# Side-chain replacements in a minibinder against a crab C-type lectin

Target, a C-type lectin from Eubrachyura (possibly a single domain): MRGIAALAVASVAVGLASGQTRACQNGFVEVGGECLAFLASYGTWDNQLQSCTMVGGSLAKVTGDLHNAVYQHIIDSELTDKCFWIGGSDRLVEGQWKWENDQTDIPLGGPHWDPCEPEPEGGSSENYLAICPSMYYYKDYPGSSLHYAICQIF

Starting minibinder: MELENYLGIKPTPKLKKIAEIELEIIPILDKEYNGEDLSDEEIKKVYEKIEILKKNYGVEDVLEAAQSLVILGYNVYVPQVIMALYLAQ

Co-folded model of the target and the binder:
């Protein structure tokens, strides 16, 4: 055991002995194997990141198969009149899109980005990702835009 | 109740009871957040409800209920203020 770190790992392993699917805390729903919350208020990207952090998560990493599951959930839950901030931004390095929760890269182009828009500019004014009606592709917006948000417990 | 019906998710009976207590004081907390003066009755009510929470419920449940209210659109500072009051000596 290399000090406290080894003990902490052992404690986590014991705490997860149930092996159950993640029971989402109240207010979160299971979507595509993840725990997501769809906030009922709208705000700026920074306000919504703060809200997601306050409830124990971050803005959602809506990628891969989760993107389709989120789209279907929005349809099934009749949330189709709303735009949702998600956790993508290029605020740190213009043109380099990353997920806020883990700083992994967001590839440009299909299938997630809106095929009817130019490539995201990555300029000083539209540095944040949302998904909006009707198809819920990624699209960049100014951080001052007011949208709802999807939070995720990672 | 709106908490019960949001996205089809139903809180446990315990979380529902906690959220109901927190909802009673949120309008008062919002007044103070917005810079308004509080009456002695309003201050007394806040502390009485916090004492009920401290007596009957653990910190994790009180926090989870307050976080659920943020998801439902209540002020983002609500969990911080409730927890500051809950943990106060």
């Amino acid at each position: 055991m290399r000090g406290i770190a080894a003990l902490a790992v052992a404690s986590v392993a014991v705490g997860l002995a149930s092996g159950q699917t993640r029971a989402c805390q109240n207010g979160f729903v299971e979507v595509g194997g993840e725990c997501l919350a769809f906030l009922a208020s709208y705000g700026t990207w920074d306000n919504q990141l703060q809200s997601c952090t306050m409830v124990g998560g971050s803005l959602a990493k809506v990628t891969g198969d989760l993107h389709n599951a989120v789209y279907q959930h929005i349809i099934d839950s009749e949330l189709t009149d709303k735009c949702f901030w998600i956790g993508g931004s290029d605020r740190l390095v213009e043109g380099q899109w990353k997920w806020e929760n883990d700083q992994t890269d967001i590839p440009l182009g299909g299938p997630h980005w809106d095929p009817c828009e130019p490539e995201p500019e990555g300029g000083s004014s539209e540095n944040y990702l949302a998904i909006c009606p009707s198809m819920y592709y990624y699209k960049d917006y100014p951080g001052s835009s007011l949208h709802y948000a999807i939070c995720q417990i990672f | 109740m709106e908490l019960e019906n949001y996205l089809g998710i139903k809180p446990t009976p315990k979380l529902k009871k906690i959220a109901e207590i927190e909802l009673e004081i949120i309008p008062i907390l919002d007044k103070e957040y917005n810079g308004e003066d509080l009456s002695d009755e309003e201050i007394k009510k806040v502390y009485e409800k916090i004492e009920i929470l401290k007596k009957n419920y653990g910190v994790e449940d009180v926090l989870e209920a307050a976080q659920s209210l943020v998801i439902l659109g209540y002020n983002v500072y609500v969990p911080q203020v409730i927890m500051a009051l809950y943990l106060a000596q």

All structures and binding outcomes here are computed, and none has been tested experimentally.

## Candidate 1: L7Q, K10L, E64R

Consider L7Q, K10L and E64R together. Predicted affinity falls far below that of the parent, the best design so far, which stays.

Binder loop residue L7 packs on target F38 and L79, whereas polar Q7 only grazes them. R64 rests on target Q25 and N26 but lacks E64's hydrogen bond to the N26 backbone. L10 loses a faint touch on N26, the pose shifts, and binder I71 leaves target F28. Any of these losses may contribute.

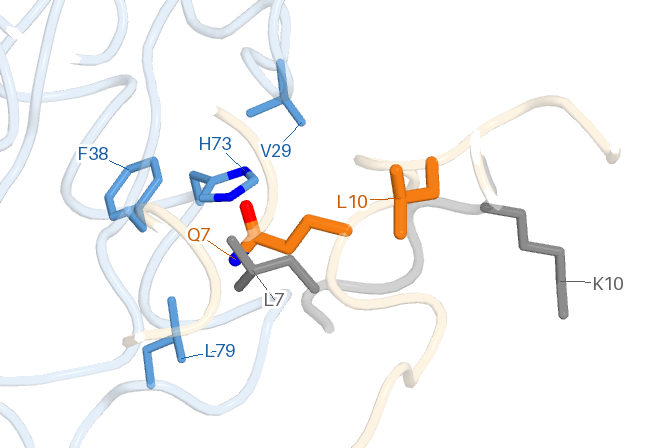
L7Q and K10L near target V29, F38, H73 and L79, with the old binder overlaid on the new pose, old side chains gray, new ones orange and target residues blue. Dashes in these pictures mark polar contacts in a single prediction; only those that persist from model to model count as bonds in the text.

## Candidate 2: Y6Q, E64D, V76E

If Y6Q, E64D and V76E go ahead, the parent is predicted to remain much the better binder.

No reliable pose emerges. In the parent, binder Y6 hydrogen-bonds to the target's F38 backbone, and V76, in helix 4, packs on target Q50, S51 and M54. A charge there, or a shorter reach at 64, could be costly, but the effects are inseparable.

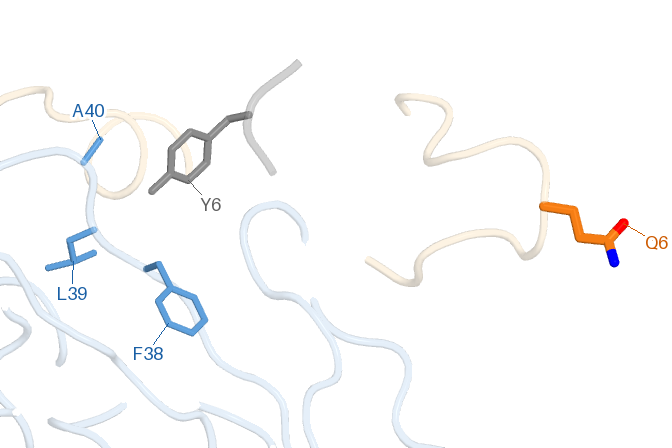
Y6Q overlaid on the parent's pose, near target F38, L39 and A40.

## Candidate 3: L3F, Y6D

L3F with Y6D vs. the parent: equivalent in predicted binding, so neither is kept.

Binder position 3 has no steady contact either way. D6 gives up the tyrosine's hydrogen bond and its packing on target F38 and A40. The pose shifts, with binder E32 reaching target G3 and I4, and binder D40 forming a salt bridge with target R2, which may compensate.

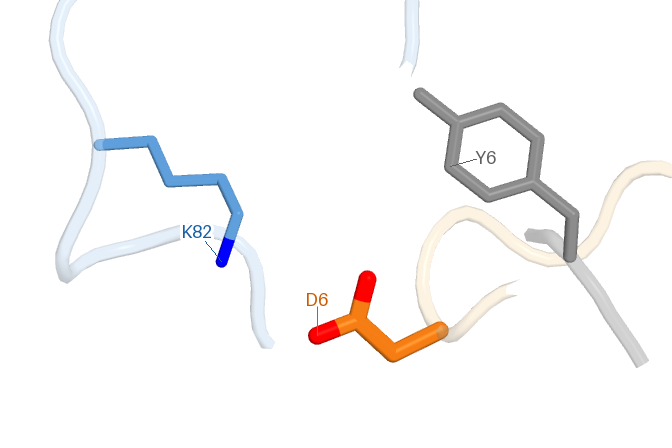
Y6D near target K82, with the old binder overlaid on the new pose.

## Candidate 4: K10L, I71F

Consider K10L with I71F. Modelled affinity drops steeply, and the parent stays.

In the parent, I71 of binder helix 3 nestles among target G27, F28, A37, L39 and V55, and its backbone hydrogen-bonds with that of A40. The candidate has no dependable pose. A phenyl ring may overfill this hydrophobic site, though K10L could share the blame.

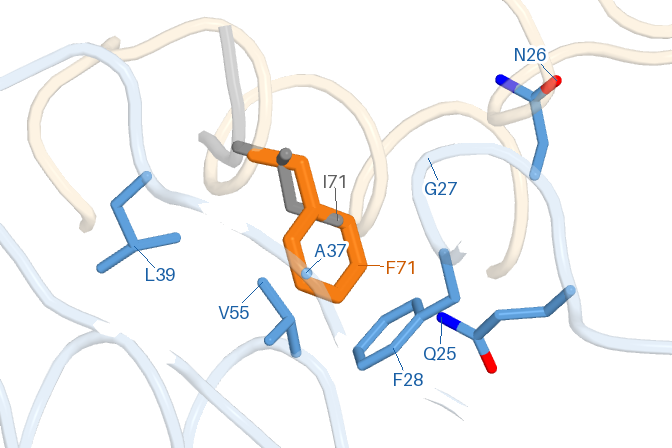
I71F overlaid on the parent's pose, among target G27, F28, A37, L39 and V55.

## Candidate 5: Q67D, I71L

With Q67D and I71L, the candidate is expected to trail the parent by a wide margin and is dropped.

Its placement is uncertain. Binder Q67 in the parent hydrogen-bonds to the target's M54 backbone and packs on V55. Aspartate is shorter and cannot donate to a carbonyl, while leucine branches differently from isoleucine. Either mismatch might be responsible.

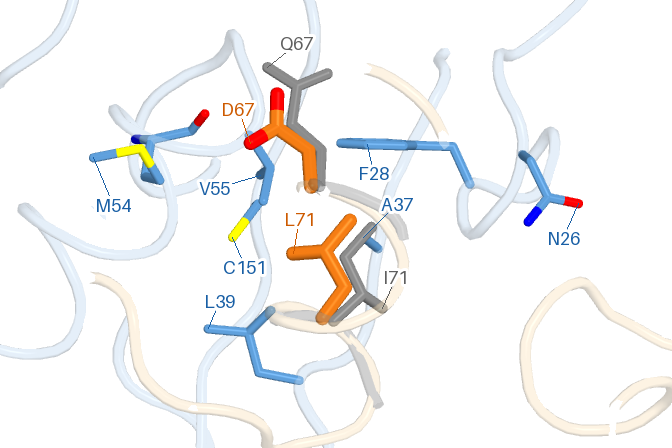
I71L and Q67D overlaid on the parent's pose, near target F28, L39, M54 and V55.

## Candidate 6: L3F, L15A, Q80M

L3F, L15A and Q80M vs. the parent: weaker in the prediction, and not kept.

Binder F3 finds no steady partner, and M80 packs on target M54 as Q80 does. In helix 1, A15 loses the leucine's contact with target N26. The pose shifts and binder P79 slips off M54, so reduced packing is a plausible cause.

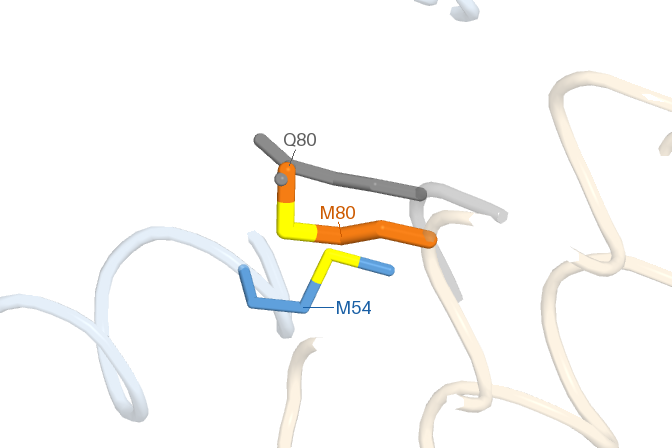
Q80M beside target M54, with the old binder overlaid on the new pose.

## Candidate 7: Y6F, Q67H, I71N

Consider Y6F, Q67H and I71N. Computed affinity is sharply lowered, leaving the parent in place.

The model cannot settle on a pose. Binder F6 lacks the tyrosine hydroxyl, H67 changes the hydrogen-bonding geometry available to target M54, and N71 brings an amide to a hydrophobic site. Each is a possible liability.

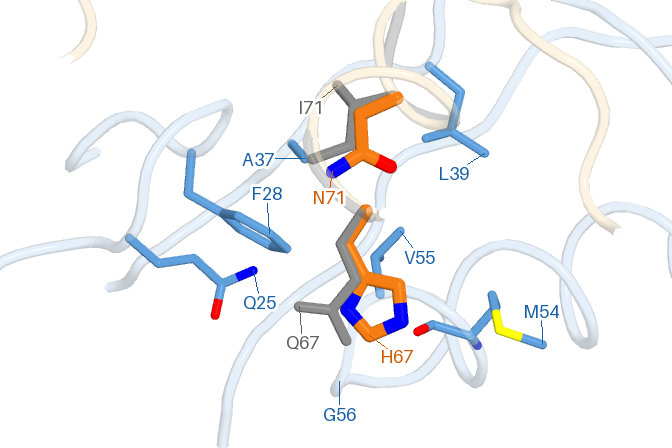
I71N and Q67H overlaid on the parent's pose, near target F28, L39, M54 and V55.

## Candidate 8: M1Q, L7P, E22Q

If M1Q, L7P and E22Q go ahead, the parent is predicted to be outperformed. This candidate becomes the parent.

Binder positions 1 and 22 make no steady contact before or after. P7 abandons target F38 and L79 and merely brushes G27 and V29. In the shifted pose, the backbones of binder G8 and K10 hydrogen-bond to target G27 and N26, respectively. Binder E64 moves its bond from the N26 backbone to the side chain, while I9 and L15 lose their packing. Proline may restrain the loop in a useful shape, although it is not tested alone.

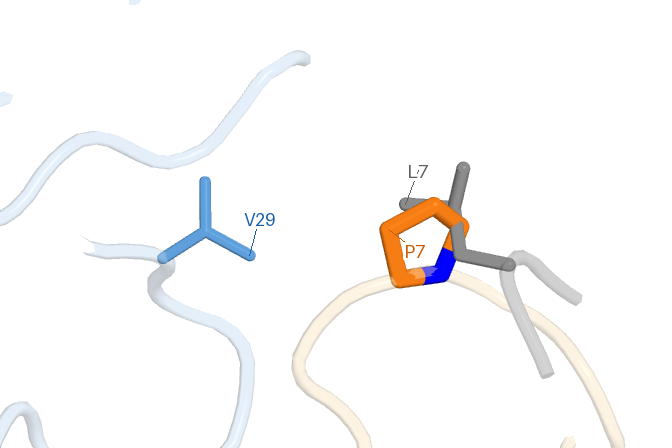
L7P near target V29, with the old binder overlaid on the new pose.

## Candidate 9: A66W, V70Y, Q80I

A66W, V70Y and Q80I vs. the parent: far weaker by prediction, and discarded.

In the parent, binder V70 packs on target S51 and V55, while A66 and Q80 skim M54. The candidate yields no trustworthy pose. Large rings at 66 and 70 may leave helix 3 too little room against the target helix.

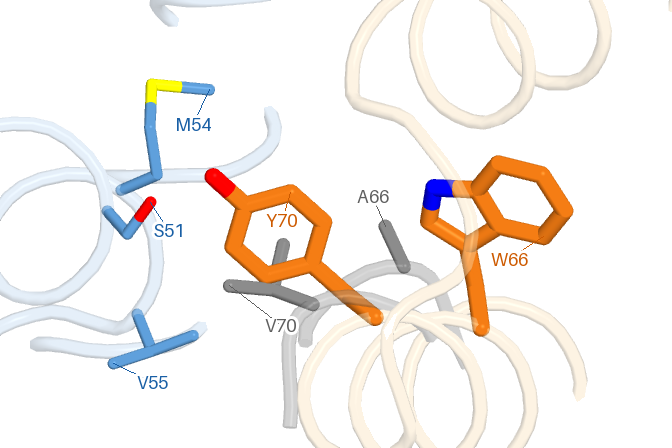
V70Y and A66W beside target S51, M54 and V55.

## Candidate 10: Q67N

Consider Q67N alone. Predicted affinity is lowered, so Q67 stays.

Binder N67 still packs on target V55 but loses the hydrogen bond to the M54 backbone, and binder S68 loses its bond to target N26. The amide is retained on a chain one carbon shorter, which suggests that reach matters.

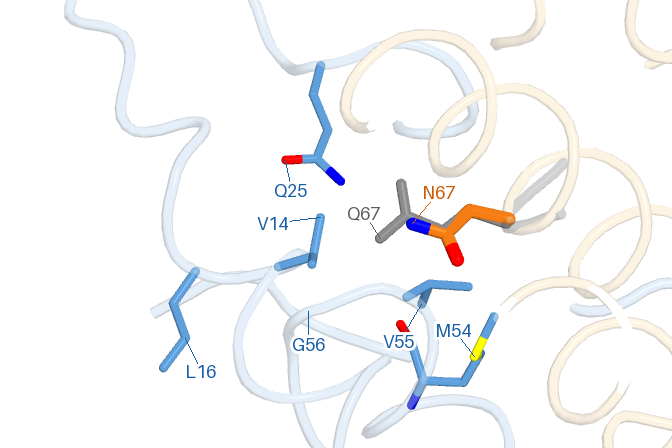
Q67N near target M54, V55 and G56.

## Candidate 11: S68L

With S68L, the candidate is expected to outperform the parent, and it is carried forward.

Binder S68, in helix 3, hydrogen-bonds to target N26. Leucine packs on that residue instead, and binder E64 stops packing there. Covering this target loop seems worth more than the serine's bond, and leucine's preference for helices may also help.

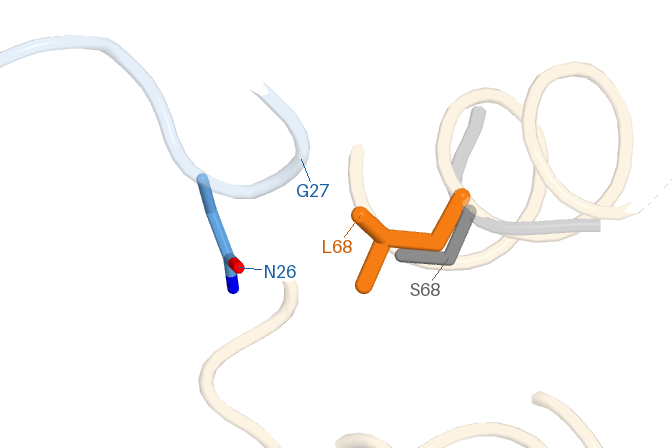
S68L beside target N26 and G27.

## Candidate 12: Y77F

Y77F vs. the parent: equivalent in computed affinity, so Y77 stays.

Neither ring at this position in binder helix 4 touches the target steadily, so the hydroxyl has no evident interface role here.

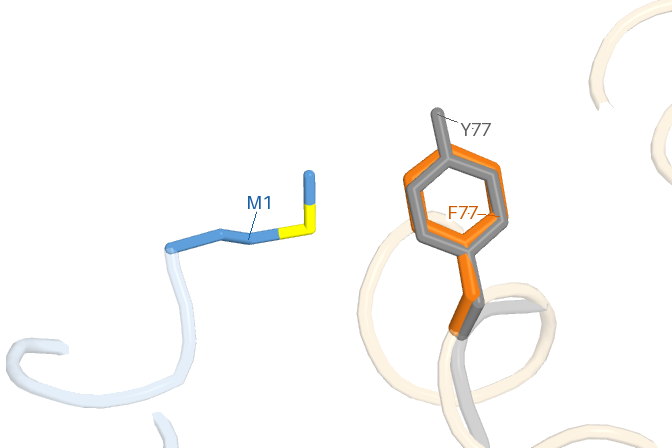
Y77F near target M1, with the old binder overlaid on the new pose.

## Candidate 13: P79M, V81T

Consider P79M with V81T. Predicted affinity rises, and this candidate becomes the parent.

Binder M79, like the proline, only grazes target M54, and position 81 has no steady contact either way. However, binder Y77 now packs on target Q50. Removing a proline may let helix 4 settle differently, but neither replacement is isolated.

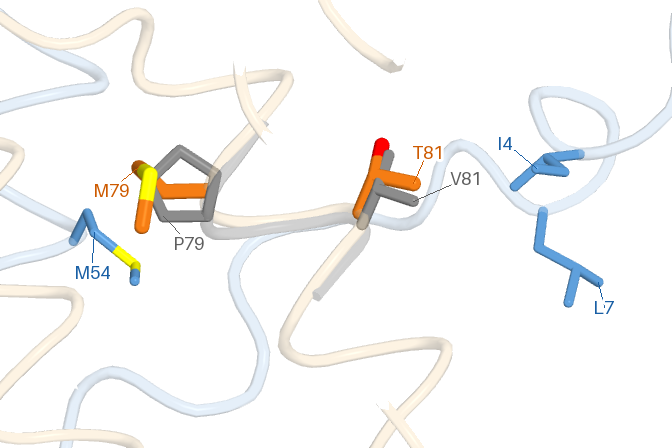
P79M and V81T with target I4, L7 and M54.

## Candidate 14: E20K

If E20K goes ahead, the parent is predicted to be matched, and it stays.

Binder position 20, in helix 1, has no steady target contact with either charge, which probably explains the tie.

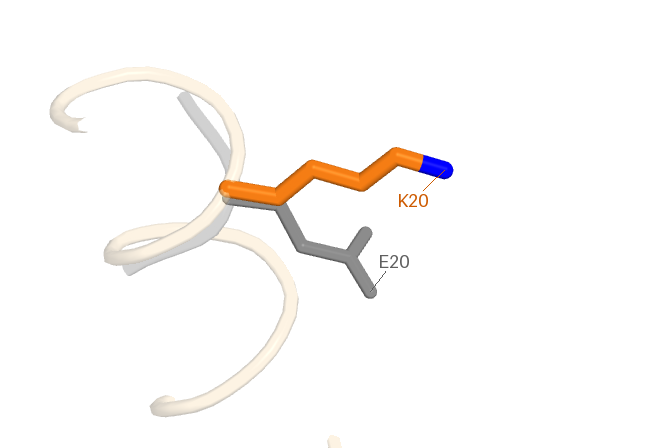
E20K, with no target residue close enough to draw.

## Candidate 15: Y77F

Y77F vs. the current parent: equivalent in modelled binding, and not kept.

Binder Y77 now hydrogen-bonds to target N47 and packs on Q50, while F77 packs on both. The hydroxyl appears dispensable when the ring remains.

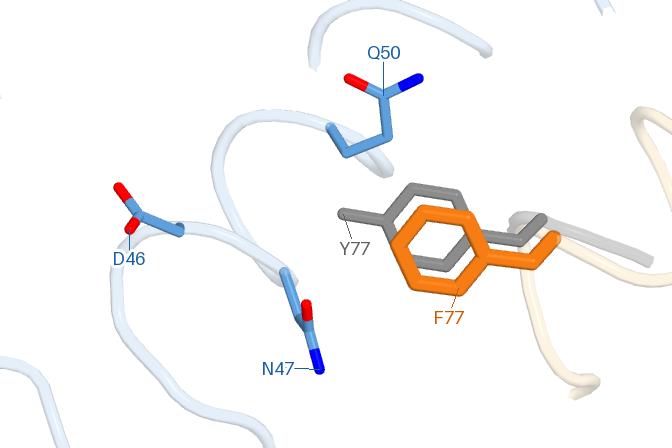
Y77F beside target D46, N47 and Q50.

## Candidate 16: E20K, K45F

Consider E20K with K45F. Predicted affinity is neither raised nor lowered, and the parent stays.

Binder positions 20 and 45, in helices 1 and 2, lack steady target contacts before and after, consistent with the unchanged outcome.

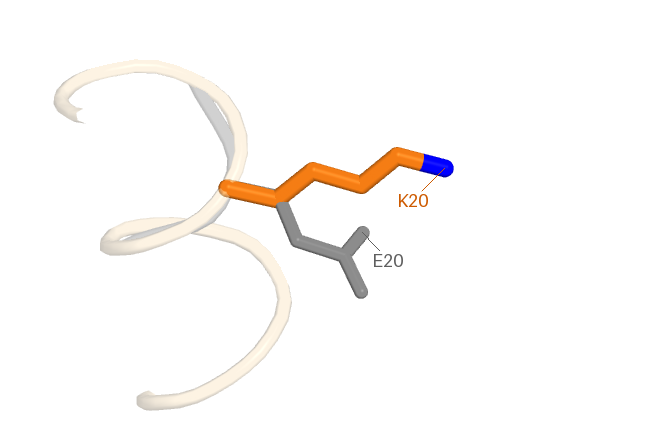
E20K, with no target residue within drawing range.

## The final design

Candidate 13 is the best overall, carrying M1Q, L7P, E22Q, S68L, P79M and V81T. Its interface is modelled with confidence, and it is predicted to bind far better than the start.

Final sequence: QELENYPGIKPTPKLKKIAEIQLEIIPILDKEYNGEDLSDEEIKKVYEKIEILKKNYGVEDVLEAAQLLVILGYNVYVMQTIMALYLAQ

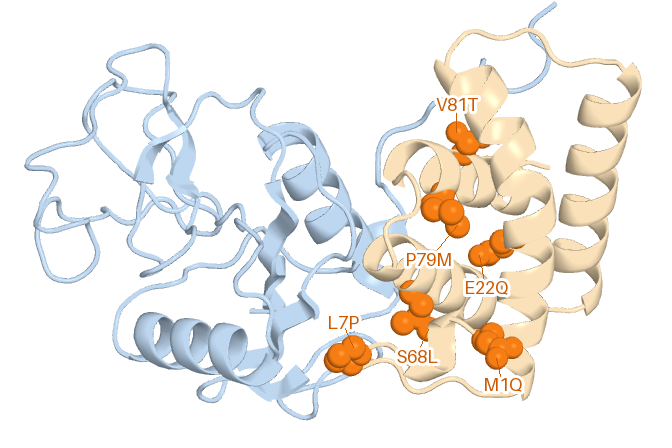
The whole final complex, target pale blue and binder pale orange, with side chains that differ from the start as orange spheres.

## What this target wants

The predictions favor an interface centered on binder helix 3. I71 fills the hydrophobic site around target F28, A37, L39 and V55, with compact V70 beside it. Position 67 suits a hydrogen-bond donor of glutamine's length, to reach the target's M54 backbone. At target N26, leucine is preferred to serine at binder 68, alongside a hydrogen bond from E64.

On one flank, the favored binder loop contains P7 and uses the backbones of G8 and K10 to hold target G27 and N26. Binder Y6 bonds to the target's F38 backbone, though it can be replaced in a shifted pose. On the other flank, binder G73 bonds to target S41, while small, nonpolar V76 and either ring tested at 77 rest on the target helix spanning N47 to M54.

The predictions argue against shortening Q67. They also caution against replacing I71, adding large rings at 66 and 70, or putting a charge at 76, though these are tested only in combinations. The replacements tried at binder positions 20 and 45 bring no predicted gain.